# Mutations in a nanobody against a MarR family regulator

The target was a bacterial MarR family transcriptional regulator.

Target sequence: MDHVDRIQQQWRRERPDVDSSPQRVFGRLHRLAQALTAELVAVYEQFGLSEPEFDLLAALRRSGEADGIQPADLARSTMVTTGGLTKRLDRLEERGLVQRTRPGDGDGRAKLVRLTPEGRTLIDEAFTAHMANEARLLATLPRRDADALERILRTWLADFEDQRT

Starting nanobody, numbered sequentially rather than by an antibody scheme: QVQLVESGGGMVQPGGSLRLSCAASGFDFEDYIMSWVRRAPGKGPEWVSTIFVIGSLIYYADSVKGRFTISRDNAKNTLYLQMNSLKPEDTALYYCARTKFLERKKFRFEYWGQGTQVTVSS

Here is the predicted structure of the unmutated complex.
């Protein structure tokens, strides 16, 4: 018996007129997402990065654009981060991990955001640790269950087509 | 149950070399940023060098840059410090430390070993 089971027993007793059985899924999904996020954030913090900072540096790194990308493109390419882009970039630039370039700096486009050499090396180190951690966390499931979970999540997320990835 | 055991210290003449080792156990060494920290007689801890998990990012204190080389062997759970061109001011107890990176040359040290003594004297 887990915590969600105990909550379900309480609702069956106190509001037997309401079917609370959807909580068996949503309660567990919510609690699992929080627990897994905490595991991921702990790794980012070892590298001095918040979740949004990691997300932005990772998006820049995987863009493959050494000269940088426009902030709008960066905002669309994050895994989970929304909002606050200008302030987050200001902090990352202050830390020497990113820089903004002007249209005269070699690519001719409006102000671009790119990784500095230090920022690139830091995100490569952090990403390596991050993926090792995710592999360990996922390995607690049998491969068949992990594959089924991916299929379920893909289908369900498609209903929310404004999700960015 | 984190354990860090330093070795390889000793007495050496100025200009000499030593190689320090740190054996790690009780945690997944390959997942952690590691540092060398030293304590000279009568002084507080001084950060020496930090190496990140895959070893592509390395920082040195200005006082040792060009003379010391940090490295790690993740398969052996071992951290190293190669010290060349040693000076009397390098005399200290040298510690291996499990590390969190805060920002450029700013670190927090979570666990420490017992240390290994390095003495540089003529």
């Amino acid at each position: 018996m887990d915590h969600v089971d105990r909550i379900q027993q309480q609702w069956r007793r106190e509001r037997p007129d309401v079917d609370s059985s959807p909580q068996r899924v949503f309660g567990r999904l919510h609690r699992l997402a929080q627990a897994l996020t905490a595991e991921l954030v702990a790794v980012y913090e070892q590298f001095g990065l918040s979740e949004p900072e990691f997300d932005l540096l990772a998006a820049l790194r995987r863009s493959g654009e050494a000269d940088g990308i426009q902030p709008a493109d960066l905002a669309r390419s994050t895994m989970v981060t929304t909002g606050g882009l200008t302030k987050r970039l200001d902090r990352l630039e202050e830390r020497g991990l990113v820089q903004r370039t002007r249209p005269g700096d070699g690519d001719g486009r409006a102000k671009l955001v790119r990784l500095t050499p230090e920022g690139r090396t830091l995100i490569d180190e952090a990403f390596t640790a991050h993926m090792a951690n995710e592999a360990r966390l996922l390995a607690t499931l049998p491969r068949r269950d992990a594959d089924a979970l991916e299929r379920i999540l893909r289908t369900w997320l498609a209903d929310f087509e404004d999700q960015r990835t | 149950q984190v354990q860090l055991v330093e070795s390889g210290g000793g007495m050496v003449q100025p200009g000499g070399s030593l190689r320090l080792s740190c054996a790690a156990s009780g945690f997944d060494f390959e997942d952690y940023i590691m540092s060398w920290v030293r304590r000279a007689p009568g002084k507080g801890p001084e950060w020496v060098s930090t190496i990140f998990v895959i070893g592509s990012l390395i920082y040195y204190a200005d006082s040792v840059k060009g003379r010391f080389t940090i490295s790690r062997d993740n398969a052996k759970n071992t951290l190293y410090l190669q010290m060349n061109s040693l000076k009397p001011e390098d005399t200290a107890l040298y510690y291996c430390a499990r590390t969190k990176f805060l920002e450029r040359k700013k670190f927090r040290f979570e666990y420490w070993g017992q240390g290994t003594q390095v003495t540089v004297s003529s």

All structures and effects on binding described here were predicted by computation, and none was measured in an experiment.

## Round 1: F101H

Binder F101, in CDR3, packed against target F47 and L122 and formed backbone-to-backbone hydrogen bonds with target Q46 and G48. The histidine variant scored below the starting design, which remained the current lead.

Its position on the target could not be predicted reliably. Histidine offers the same backbone groups, so its smaller, more polar ring was probably a poorer partner for this hydrophobic patch.

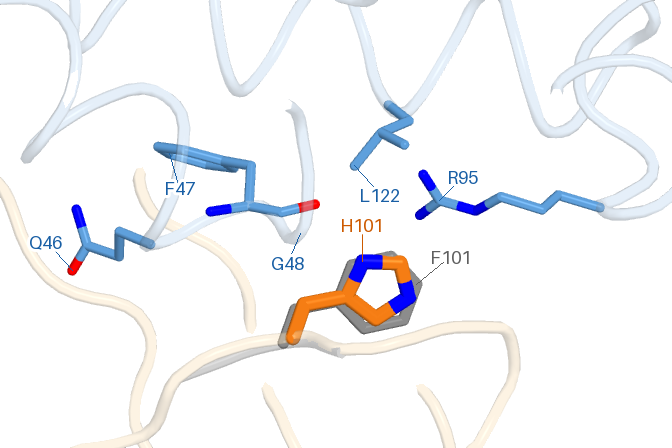
Binder F101H near target Q46, F47, G48, R95 and L122, with the old side chain gray, the new one orange and target residues blue. Each close-up shows one of several predicted models, with close polar atoms joined by dashes; the description keeps to bonds found in a majority of the models.

## Round 2: Y32N + E103R

Binder Y32, in CDR1, only grazed target Q46, and binder E103, in CDR3, had similarly faint contact with target R95. Together the mutations scored below the current lead and were dropped.

No dependable complex emerged. An arginine near target R95 may have introduced repulsion, or removing the tyrosine may have unsettled CDR1, but the effects could not be separated.

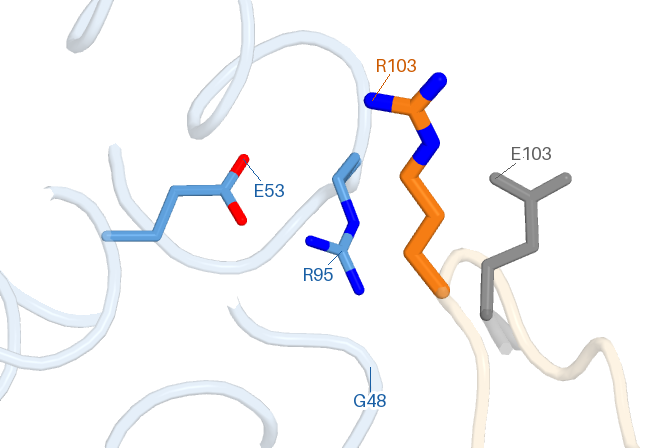
Binder E103R, overlaid on the earlier design's pose, with target G48, E53 and R95.

## Round 3: D28T

Binder D28 lay in CDR1 and made no lasting contact with the target. With threonine there, the design scored above the current lead and replaced it.

T28 made no lasting contact either, so the contacts did not explain the gain. An effect on loop shape or overall charge was possible.

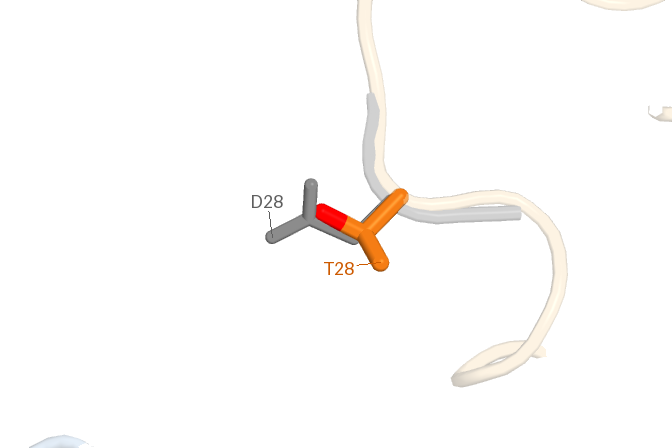
Binder D28T, with no target residue near enough to be shown.

## Round 4: L102T

In CDR3, binder L102 formed a hydrogen bond to target R95 through its backbone. Threonine scored below the current lead, and leucine stayed.

The variant's contacts were uncertain. Since the original bond did not involve the leucine side chain, the cost may have been indirect: a smaller, polar residue might support the loop less well.

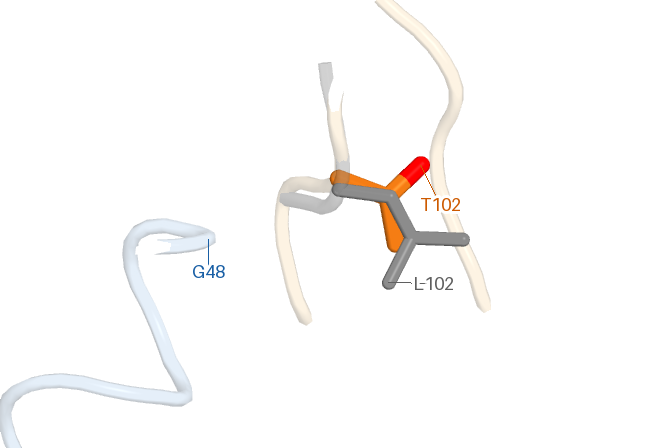
Binder L102T beside target G48.

## Round 5: G55N + L102S

The backbone of binder G55, in CDR2, hydrogen-bonded to target E125, as that of binder L102 did to target R95. This pair scored far below the current lead and was discarded.

The nanobody could not be placed with confidence. Serine may have repeated the problem of threonine at 102, while asparagine may have strained a turn that suited glycine. Neither mutation was tested alone.

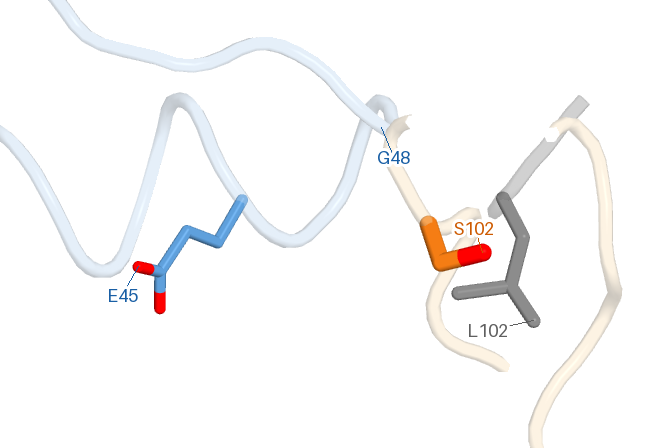
Binder L102S, superimposed on the earlier design's pose, with target E45 and G48.

## Round 6: F52Y + S56D

Both mutations fell in CDR2. Binder F52 rested against target F47, L122 and E125, while binder S56 hydrogen-bonded to that glutamate through backbone and side chain. The variant scored far below the current lead, and neither change was kept.

The prediction gave no trustworthy arrangement. Aspartate would plausibly repel target E125, and the tyrosine hydroxyl might have been hard to bury, so either could have contributed.

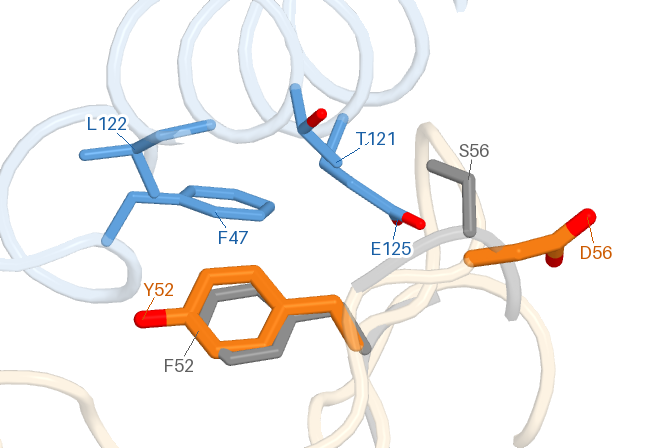
Binder F52Y + S56D, laid over the earlier design's pose, with target F47, T121, L122 and E125.

## Round 7: Y59V

Binder Y59, in CDR2, made a hydrogen bond to target E118. The valine variant scored far below the current lead and was set aside.

Its binding mode was unresolved. Valine could not supply that bond, but losing the large ring, which may have supported neighboring binder residues, could have mattered as much or more.

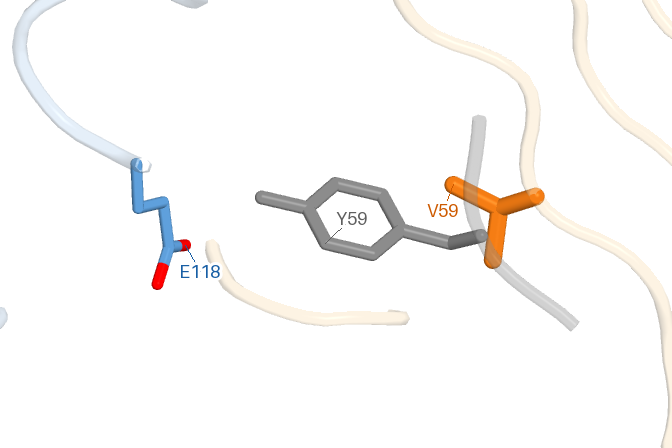
Binder Y59V with target E118.

## Round 8: L57K

Binder L57, in CDR2, lay against target T121, L122 and E125, and its backbone hydrogen-bonded to the same glutamate. Lysine scored far below the current lead, so leucine was retained.

New contacts could not be assigned reliably. Although acidic target residues were nearby, this position probably needed nonpolar packing, and partly burying a charge would have been costly.

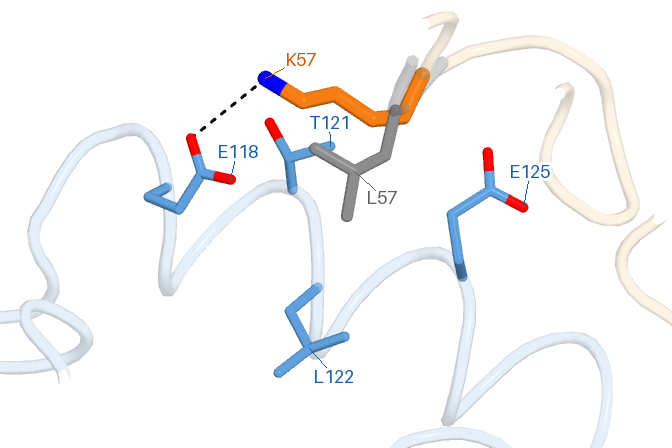
Binder L57K among target E118, T121, L122 and E125.

## Round 9: S56Q + K105G

Binder S56 engaged target E125 with backbone and side-chain hydrogen bonds, whereas binder K105, in CDR3, had no persistent target contact. The double mutant scored above the current lead, and both mutations were carried forward.

Binder Q56 kept only the backbone bond, and G105 found no steady partner, so the serine hydroxyl appeared dispensable. The contacts did not account for the improvement, which could have come from either mutation.

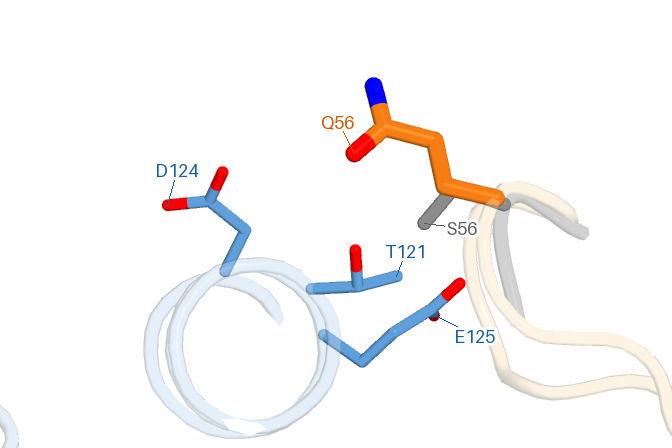
Binder S56Q near target T121, D124 and E125.

## Round 10: F52N + Q56Y

The ring of binder F52 packed against target F47, L122 and E125, and the backbone of binder Q56 bonded to that glutamate. Changing both gave a design that scored far below the current lead and went no further.

No convincing pose was found. Asparagine probably left the hydrophobic patch poorly covered, although the bulky tyrosine at 56 may have shared responsibility.

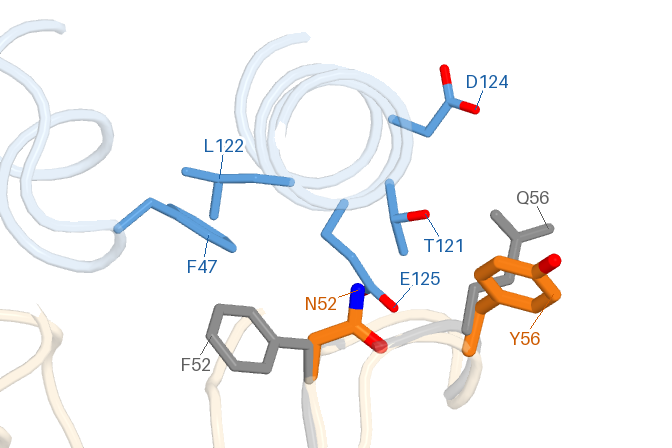
Binder F52N + Q56Y, overlaid on the earlier design's pose, with target F47, T121, L122, D124 and E125.

## Round 11: R104N

Binder R104, in CDR3, formed a salt bridge with target E118. This single mutation scored far below the current lead, and arginine remained.

The modelled complex was unreliable. Asparagine is short and neutral, so the likeliest explanation was loss of both the reach and the charge needed to pair with the glutamate.

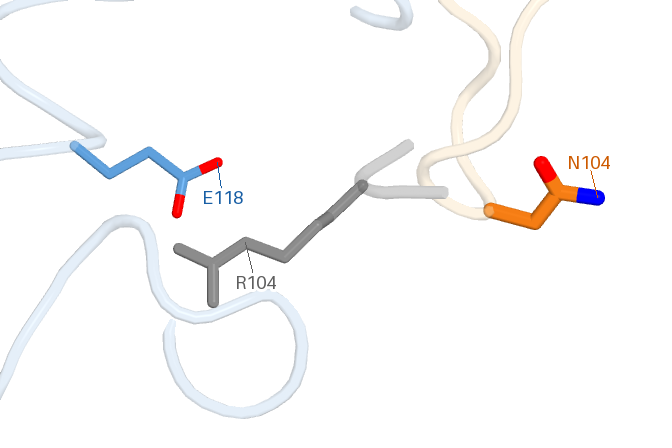
Binder R104N, superimposed on the earlier design's pose, with target E118.

## Round 12: Q56K

Binder Q56 contacted target E125 through a backbone hydrogen bond. Lysine scored about level with the current lead, which kept its glutamine.

Binder K56 preserved that bond and added no salt bridge, despite the nearby target D124 and E125. Either long, flexible side chain seemed compatible with a contact made by the main chain.

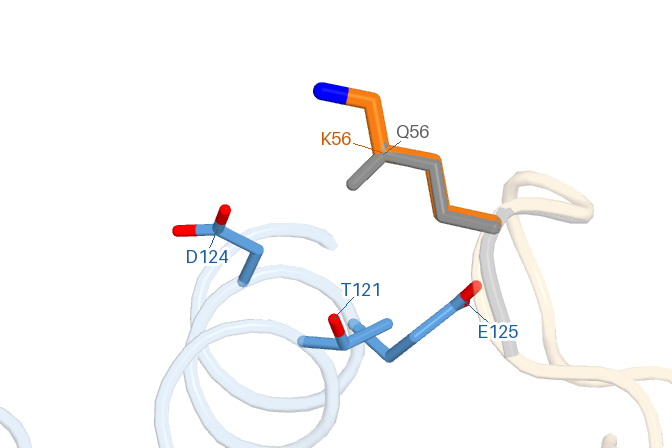
Binder Q56K beside target T121, D124 and E125.

## Round 13: Y59R + F101H

Binder Y59 hydrogen-bonded to target E118. Binder F101 covered target F47 and L122 while pairing its backbone with those of target Q46 and G48. The combination scored far below the current lead and was not adopted.

Its placement remained uncertain. F101H had already been unfavorable alone, and removing the ring at 59 may have added to the cost. Any attraction between the new arginine and target E118 apparently did not compensate.

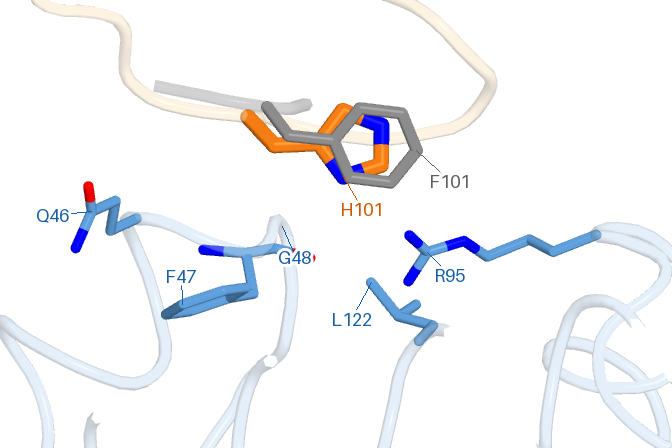
Binder F101H, laid over the earlier design's pose, with target Q46, F47, G48, R95 and L122.

## Round 14: D31M + F101Y

Binder D31, in CDR1, made a salt bridge with target R136 and a backbone hydrogen bond to target Q46. Binder F101 still packed against target F47 and L122 and bonded to the backbone of target Q46 and G48. The variant scored above the current lead and took its place.

Binder M31 gave up the salt bridge, kept the backbone bond and packed against target A132 and N133. Binder Y101 preserved the phenylalanine's contacts. Elsewhere, binder E30 gained packing against target A132 and binder V53 against target A129, while binder Y59 lost its bond to target E118.

Broader packing along the target helix may have outweighed the lost polar contacts, and tyrosine, unlike histidine, retained a six-membered ring. Neither mutation could be credited separately.

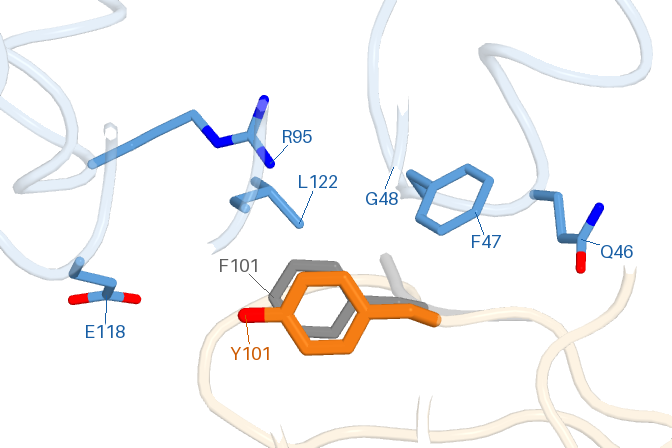
Binder F101Y with target Q46, F47, G48, R95, E118 and L122.

## Round 15: K100H

In the current lead, binder K100 of CDR3 only brushed target Q46. Histidine scored above that design and was carried forward.

Binder H100 packed against target Q46, while binder Y32 lost its packing against the same residue. A flat ring may have suited the glutamine better than a flexible, charged chain did.

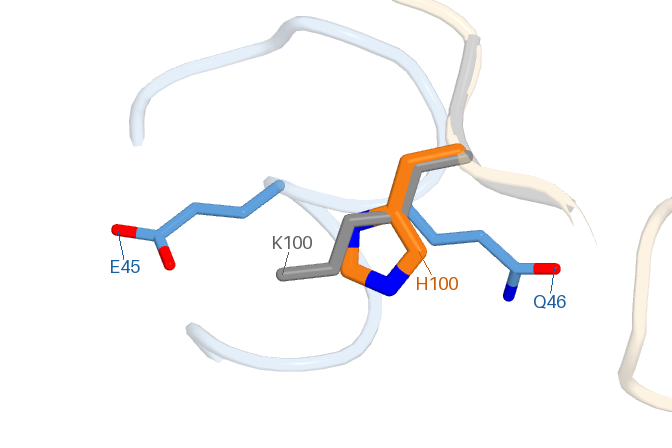
Binder K100H next to target E45 and Q46.

## D28T + D31M + S56Q + K100H + F101Y + K105G

The design carrying these six mutations was the best overall. It scored far above the starting nanobody, and its interface was predicted with confidence.

Final sequence: QVQLVESGGGMVQPGGSLRLSCAASGFTFEMYIMSWVRRAPGKGPEWVSTIFVIGQLIYYADSVKGRFTISRDNAKNTLYLQMNSLKPEDTALYYCARTHYLERGKFRFEYWGQGTQVTVSS

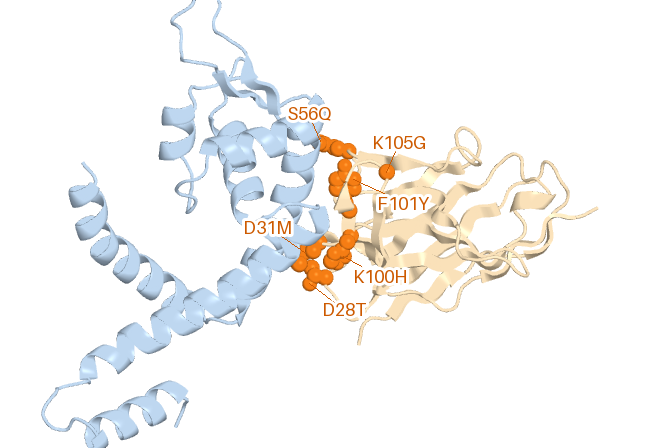
The whole final complex, with the target pale blue, the binder pale orange and side chains that differ from the start as orange spheres.

## What the predictions favored

The predictions favored nonpolar cover for target F47 and L122. Binder I33, F52, V53 and Y101 met target F47, while binder L57 and Y101 met target L122. Phenylalanine or tyrosine suited binder position 101, and leucine suited 57. Histidine was preferred to lysine at binder position 100, against target Q46. Methionine at binder position 31 extended the packing to target A132 and N133, though it was tested only alongside F101Y.

The favored polar contacts were backbone hydrogen bonds from binder residues 53 to 57 to target E125, from binder 31 and 33 to target Q46, and from binder 101 to target Q46 and G48, together with the salt bridge between binder R104 and target E118. Binder position 56 accepted glutamine or lysine. Binder Y59 and L102 appeared worth keeping even though neither held a steady target contact in the final model.

For predicted binding, the changes to avoid were lysine at binder position 57, valine at 59, histidine at 101, a small polar residue at 102 and a short neutral one at 104. Replacing binder F52 or G55, placing aspartate or tyrosine at 56, and combining Y32N + E103R were also disfavored, although that evidence came only from paired mutations.